Tuning an antibody Fv against MTBMA_c00490

The target is MTBMA_c00490, an uncharacterized protein from Methanothermobacter marburgensis. Its binding site spans strands, loops and part of a helix, and mixes hydrophobic side chains with arginines.

Target sequence: MEVFDMKSFLGDEVIVRQSSGYSCGPAALATVLRNLGVHCSEAELAELAGTDESGTTMYGLILAATSKGVSARGVRMEISDLRRNHIAFVRYGDTAHYTVVLSVDDRNITLADPAMGRIRIRRDIFSKIFTGNVLVVEREED

Starting antibody Fv: VH: QVQLQESGPGLVKPSQTLSLTCSFSGFSLSDSDMDAGWIRQPSGKGLEWLAYIDDDGKKSYNPSLKSRLTISKDTSKNQVSLKITSVTAADTAVYFCARDIDTIFGYWGQGTLVTVSS VL: DIQMTQSTSSLSASVGDRVTITCRASQRFQMGMAWYQQKPGKAVKLLIYYMSILQSGVPSRFSGSGSGTDYTLTISSLQQEDFATYFCQQSRDDIYTFGQGTKLEIK

Folding the sequences together gives this model.
């Protein structure tokens, strides 16, 4: 449908890595925005999103995305609904984290993770950490 | 039940190439999305990661040893192999293979001792 | 490279004790922490991954926690079978590093 999105290339070199223990949200958003052709630094997005030492709210990420001219919304999803460029909200015990979905297949999910880089995780393991909350970021159309 | 078994030469002379093989039973590498790696442990010391190969064949190596290491996978033989060139006494260790589909090592072999000695 | 430091090489404890083993990463922001148990003559066993998720079959007395650079493995009530060497492990950028190990011995 949109030739624009189909020409994007993703690899480990295009993953925006978090610069601090609490900047995973802005880093994840920067990765997705780059894939949409919107170039913005993690630092700029952290400021726009109100990132602090406790992390970044999904509402803050939505505000940052919309100020860069893209649409963003929070959605609840099952793992089977996850697609490339969805930003999944996960928890490791008391640690909250944002991570970018690259692909989902029958057994595994591949992530562009702000902390760990490109990783692949089984769906049954991911289900133990996935909150069901997803930030969907899409290029606006006129 | 998944089992991993390391096989190696036992004794290797300095400057030679050390070759190790990990054989899998209880599942097939051709039917699995599992990743595999090699870890070693010198006597009385800790664990040192050596190399990793994922189900797509992407490889990663310990940077301090990368120039001497080669990992490969043969799904038809259900095996993963490691070669270490130009060995010295510092390469004497128990060598383990391990696997899982994550950035972790969920299943380990029992290990095989390799001694580098003249 | 991320270095993992387990500053305590050996720790003595009694059955029933609460035991805490620590691990420090050389860089502040770590997410992929795992803990392994090694006993002589046995295969190395994964206990905990992603900081706090227990591997299947691992008793609930084991727990993991931490953030940033400081991580802990806790055994809430030590059992006879828990005397072993424990290693932390971090992965980042497809590179894996282990701590040097902490040997847990019976007092």

All structures and binding outcomes here are computational estimates, and none has been measured. Binder residues carry H: or L: for the heavy or light chain and are numbered sequentially along each; target residues have no prefix. Each mutant is compared with the reference, the best design so far.

At the start, H:D33 and H:D55 form salt bridges with R107 and R120. L:M31 and L:Y50 lie against Y92 and M116, while L:D93 pairs with R17.

What happens with H:D102S/L:D93E, in the third binding loop of each chain, CDR-H3 and CDR-L3?

Result: Predicted affinity rises, and this mutant becomes the reference. H:D102 lay against I121, whereas the serine meets I119 and hydrogen-bonds to the R120 backbone. L:E93 touches R17 without the former salt bridge. A small hydroxyl side chain may suit this strand, but neither mutation is tested alone.

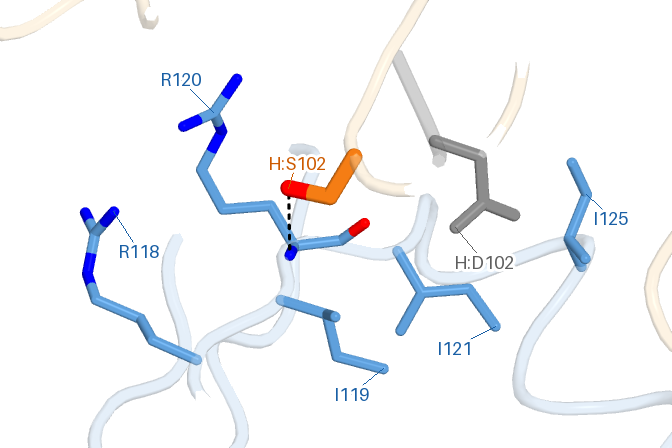
H:D102S near target I119, R120 and I121, with the old side chain gray, the new one orange and target residues blue. Dashes in these pictures mark polar contacts in a single prediction; the description keeps to bonds found in a majority of the models.

How does L:R28S/L:G32R/L:E93W fare?

Result: It gives a predicted gain and is carried forward. The glutamate touched R17, while tryptophan spreads across I15, R17, M116 and G117, plausibly burying more nonpolar surface. In CDR-L1, L:R32 rests on M116, which glycine only grazed, and position L:28 stays peripheral. The credit cannot yet be divided.

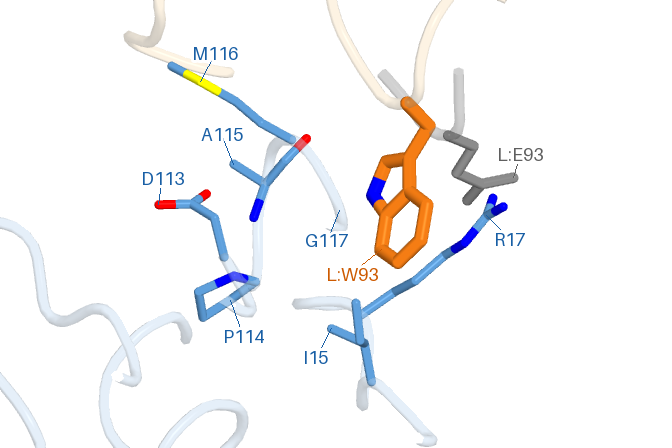
L:E93W beside target I15, R17, M116 and G117.

What does H:D33S/L:Q30E do in the first loop of each chain?

Result: There is a slight predicted loss, so the reference stays. H:S33 gives up aspartate's salt bridge to R107 and hydrogen bond to N108, and L:E30 loses glutamine's contact with T95. Neither finds a steady new partner.

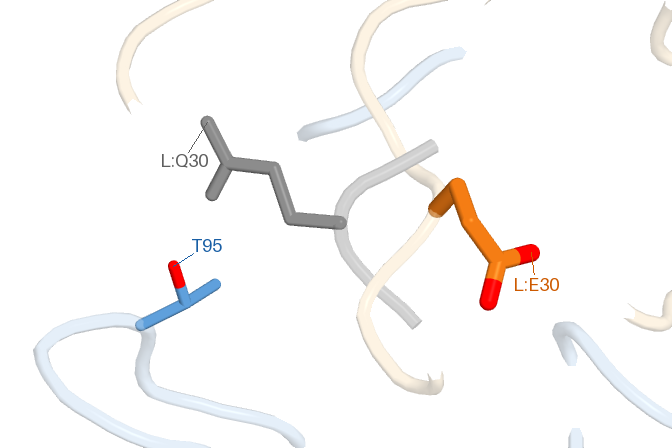
L:Q30E beside target T95.

What about aromatic replacements in both third loops, H:T103W/L:W93Y?

Result: Predicted affinity falls sharply. In the reference, H:T103 sits against I119 and L:W93 covers the patch around M116. The mutant cannot be placed reliably on the target, so its contacts offer no explanation.

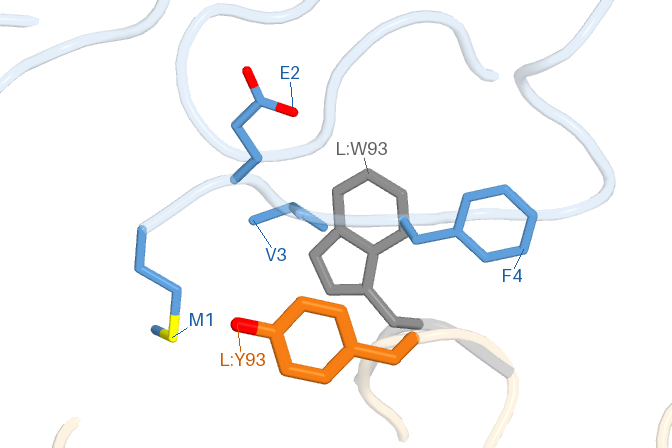
L:W93Y, with the old binder laid onto the new pose and target M1, E2, V3 and F4 drawn.

How does H:D54Q/L:W93T compare?

Result: Predicted affinity is about level, and the reference is kept. In CDR-H2, H:Q54 trades a salt bridge with R118 for a hydrogen bond to its backbone. L:T93 only brushes A115 and M116. New contacts from H:S32 to N108 and R120 may offset the lost tryptophan packing.

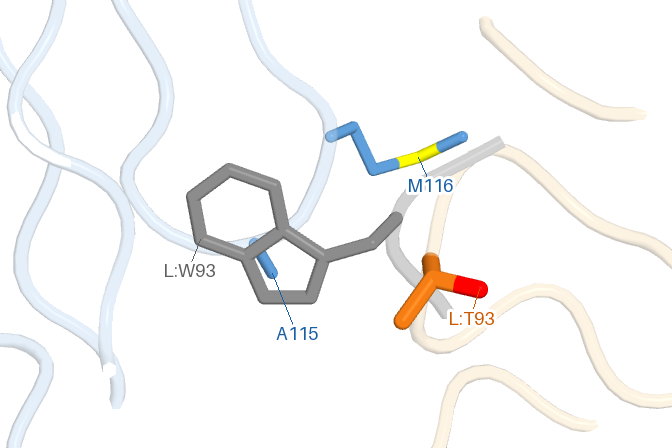
L:W93T near target A115 and M116, with the old binder laid onto the new pose.

What does L:W93E do alone?

Result: It brings a predicted loss. Glutamate forms a salt bridge with R17 but gives up I15, M116 and G117. The binder shifts, and H:D54 and H:D56 lose their salt bridges to R118. Pairing with R17 apparently cannot make up for these changes.

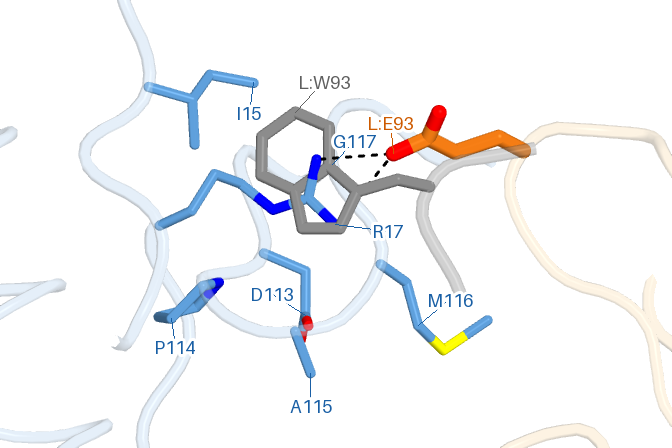
L:W93E beside target I15, R17, M116 and G117.

Where does H:D33W/L:R32W/L:W93Q lead?

Result: Predicted affinity falls. H:W33 lies against R107, N108 and R122 without aspartate's polar bonds. L:W32 exchanges M116 for Y92 and I119, hydrogen-bonding to Y92, while L:Q93 scarcely reaches the old tryptophan patch. The added packing seems insufficient to replace what is lost.

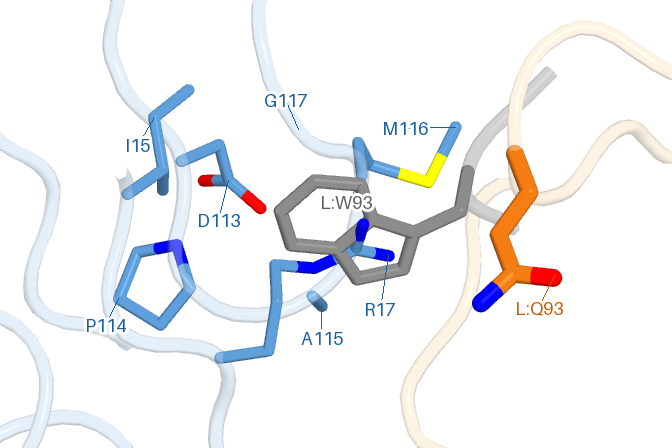
L:W93Q beside target I15, R17 and M116.

What follows from L:I53F/L:W93Y?

Result: The outcome is a predicted loss. In CDR-L2, L:F53 leaves K128 for Y92 and I129. L:Y93 keeps R17 and bonds to the backbone of Q18, P114 and A115, but loses I15, M116 and G117. Heavy-chain salt bridges to R107 and R118 also disappear, leaving several possible causes.

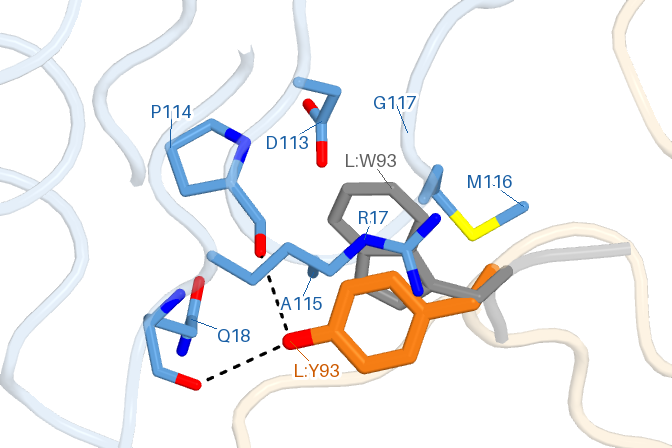
L:W93Y among target R17, Q18, P114 and A115.

How does CDR-H3 respond to H:S102E?

Result: Predicted affinity drops. Serine hydrogen-bonded to the R120 backbone; glutamate bonds to that of R122 and touches I121 and I125. The pose moves, and the salt bridges to R118 are lost. Together with the earlier replacement of aspartate, this suggests that a small neutral residue fits better than an acid.

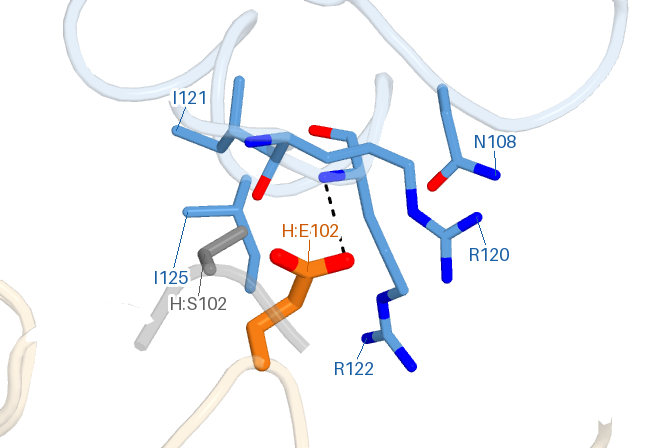
H:S102E near target R120, I121, R122 and I125.

Does lengthening an acid in CDR-H1 with H:D31E matter?

Result: There is little predicted change, and the mutation is not kept. Aspartate hardly reached R107, whereas H:E31 bonds to it through its own backbone. H:D33 loses its salt bridge to R107 as H:D56 gains one to K7, so the changes may cancel.

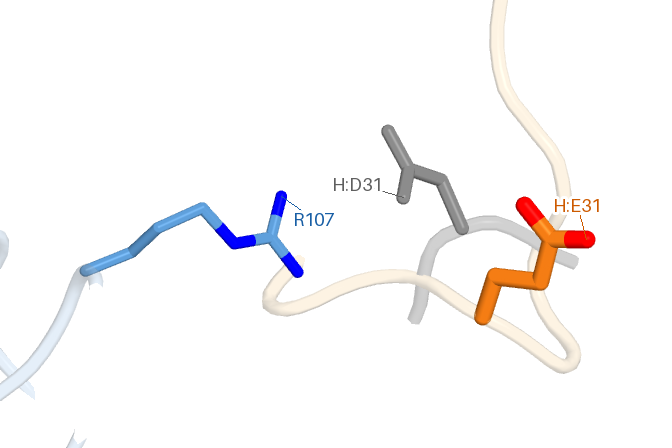
H:D31E beside target R107.

What comes of the valines in L:R32V/L:W93V?

Result: Predicted affinity holds roughly steady, and the reference stands. L:V32 preserves the M116 contact, while L:V93 only skims the tryptophan's patch. New contacts from L:F29 to S19 and from L:Q30 to Q18 and C24 may compensate.

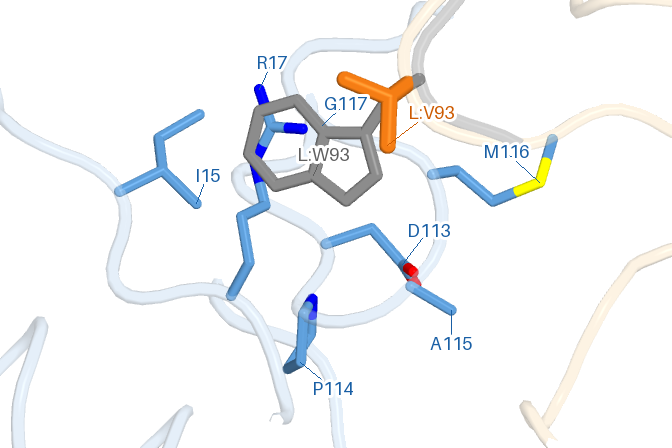
L:W93V beside target R17, A115 and M116.

And L:R32N by itself?

Result: Predicted affinity rises, making this the reference. Both side chains rest on M116, so that contact does not explain the difference. Nearby, L:Q30 gains hydrogen bonds to Q18 and the A96 backbone, while H:D33 replaces H:D56 in pairing with R120. Asparagine may let CDR-L1 settle more favorably.

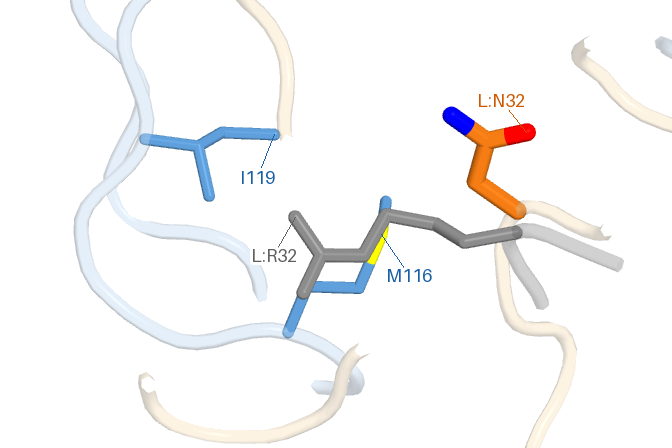
L:R32N beside target M116 and I119.

What is the effect of H:I104Y in CDR-H3?

Result: This is a predicted gain, and the mutation joins the reference. Isoleucine had no steady target contact, and tyrosine only grazes I125. H:D33 loses its R120 salt bridge and H:S102 its I121 contact, so the contacts leave the gain unexplained.

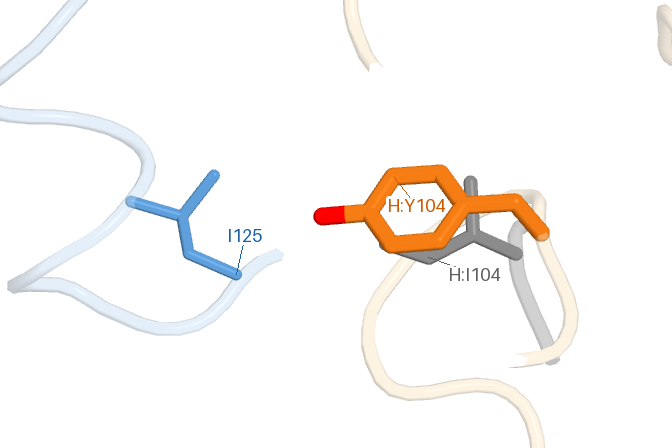
H:I104Y near target I125.

What happens when glutamates replace hydrophobic residues in H:I101E/L:M31E?

Result: Predicted affinity falls. H:E101 largely loses isoleucine's packing against R122, despite its complementary charge. L:M31 made only light contacts, whereas L:E31 meets A115 and comes close to the acidic D113. Lost packing and charge repulsion could both contribute.

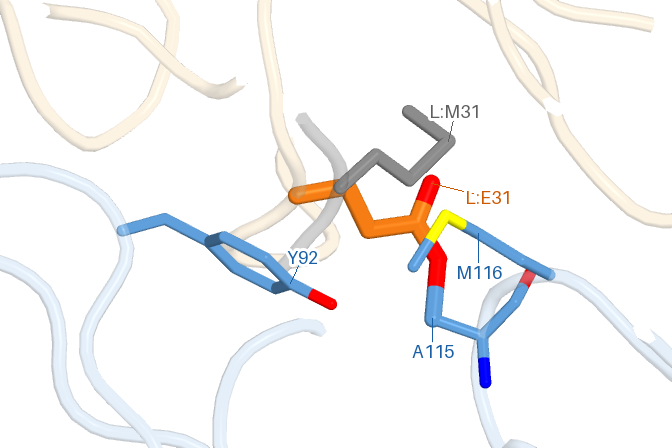
L:M31E near target Y92, A115 and M116.

How does H:S32Y fare in CDR-H1?

Result: Predicted affinity is essentially unchanged, and serine stays. Tyrosine loses serine's hydrogen bond to R107, but the backbones of H:S30 and H:D31 now bond to that arginine, perhaps making up the difference.

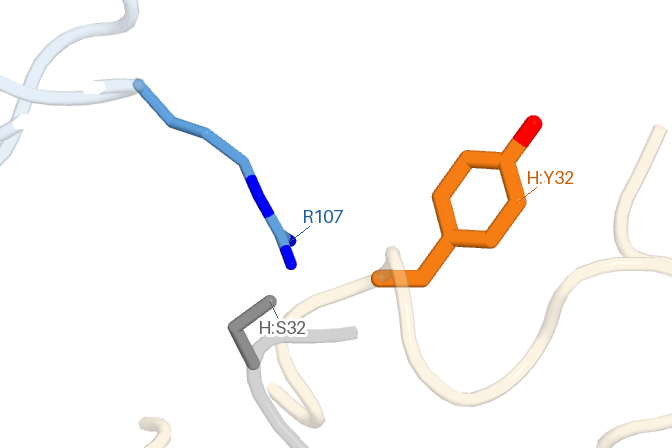
H:S32Y near target R107, with the old binder laid onto the new pose.

What does L:M31I/L:N32F/L:W93E produce?

Result: The predicted loss is large. L:I31 remains marginal, and L:F32 adds Y92 and I119 to the M116 contact. L:E93 trades tryptophan's broad packing and bonds to the A115 and M116 backbone for an R17 salt bridge. That mutation was unfavorable alone, so it probably contributes here.

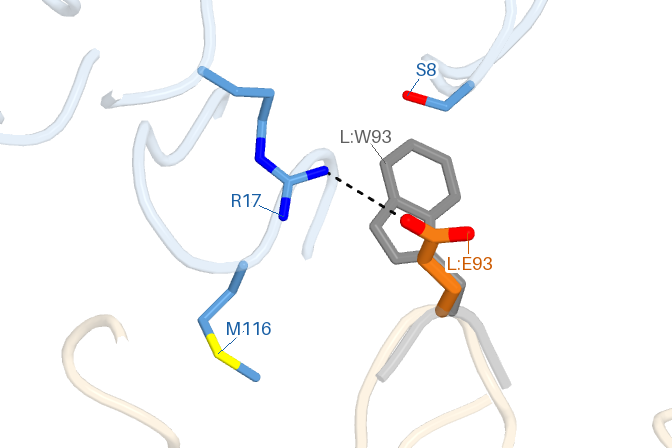
L:W93E with target S8, R17 and M116, the old binder laid onto the new pose.

How about L:Q30S/L:R92V/L:W93D?

Result: Predicted affinity declines. L:S30 loses glutamine's hydrogen-bond network with Q18, Y92, A96 and H97. L:V92 touches M116 and removes a positive charge near R17, but sacrifices arginine's bonds to the Q18 and A115 backbone. L:D93 pairs with R17 without tryptophan's packing. Better charge matching apparently does not repay these losses.

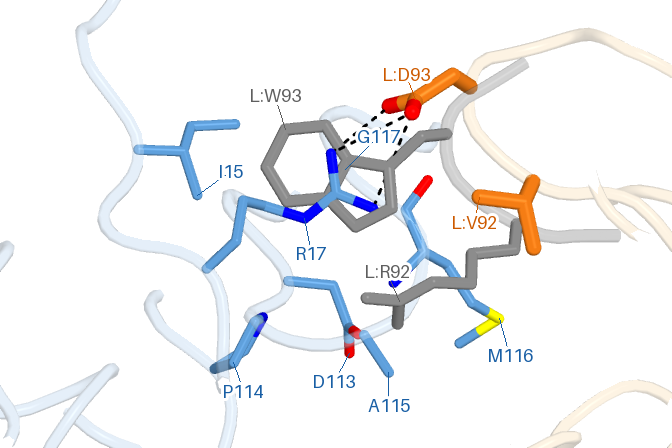
L:W93D and L:R92V near target I15, R17, A115 and M116.

What do tyrosines do in H:T103Y/L:R92Y?

Result: Predicted affinity falls steeply. H:Y103 keeps I119 and adds M116 and a bond to the R120 backbone. L:Y92 bonds to R17 but lacks arginine's bonds to the target backbone. The binder shifts, separating H:D33 from R107 and H:I101 from R122. Bulk at H:103 may be disruptive, though neither aromatic is tested alone.

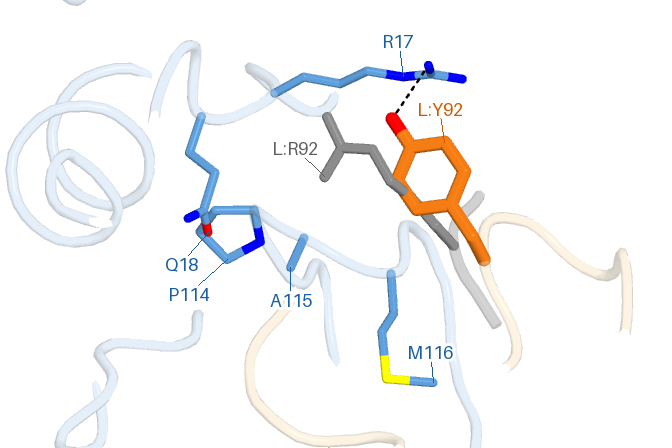
L:R92Y beside target R17, Q18 and A115.

What is the outcome of L:F29A/L:N32Y/L:I53E?

Result: A large predicted loss follows. In the reference, L:F29 lies against Q18 and S20, L:N32 against M116 and L:I53 against K128. No dependable pose emerges for the mutant, so the cause cannot be traced to particular contacts.

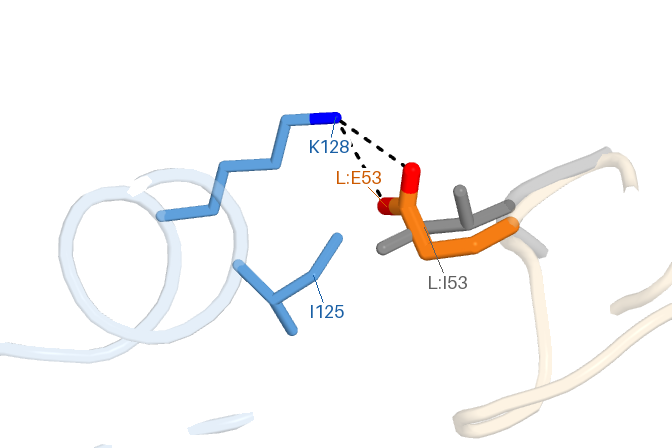
L:I53E with target I125 and K128, the old binder laid onto the new pose.

The best design overall carries H:D102S/H:I104Y/L:R28S/L:G32N/L:D93W. It shows a large predicted gain over the start, and its interface is modelled with confidence.

Final sequence: VH: QVQLQESGPGLVKPSQTLSLTCSFSGFSLSDSDMDAGWIRQPSGKGLEWLAYIDDDGKKSYNPSLKSRLTISKDTSKNQVSLKITSVTAADTAVYFCARDISTYFGYWGQGTLVTVSS VL: DIQMTQSTSSLSASVGDRVTITCRASQSFQMNMAWYQQKPGKAVKLLIYYMSILQSGVPSRFSGSGSGTDYTLTISSLQQEDFATYFCQQSRWDIYTFGQGTKLEIK

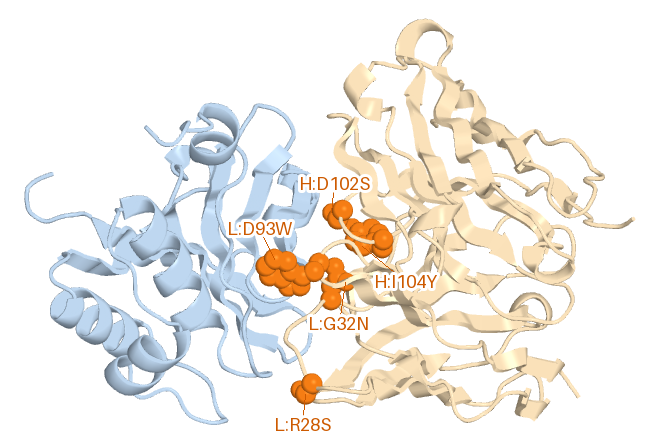
The final complex, with the target pale blue, the binder pale orange and side chains that differ from the start as orange spheres.

What, then, does this target want? On the light chain, the predictions favor broad packing supported by hydrogen bonds. Tryptophan at L:93 covers I15 to R17, M116 and G117 and is preferred to glutamate, although threonine and valine break even alongside other mutations. Asparagine is preferred to arginine at L:32. The best design retains polar L:Q30 and L:R92 for hydrogen bonding, L:F29 against Q18 and S20, and L:Y49, L:Y50 and L:I53 along the helix bearing I125 and K128.

On the heavy chain, the predictions favor a small neutral serine at H:102 and tyrosine at H:104. Acids at H:33, H:55 and H:56 face R107 and R120, while H:I101 and H:T103 rest on R122 and I119.

The predictions discourage swapping a packing residue for an acid merely because a positive charge is nearby. They also suggest avoiding acids at H:102 or near D113, and aromatics at H:103 or L:32, although of these only H:102 is tested in isolation.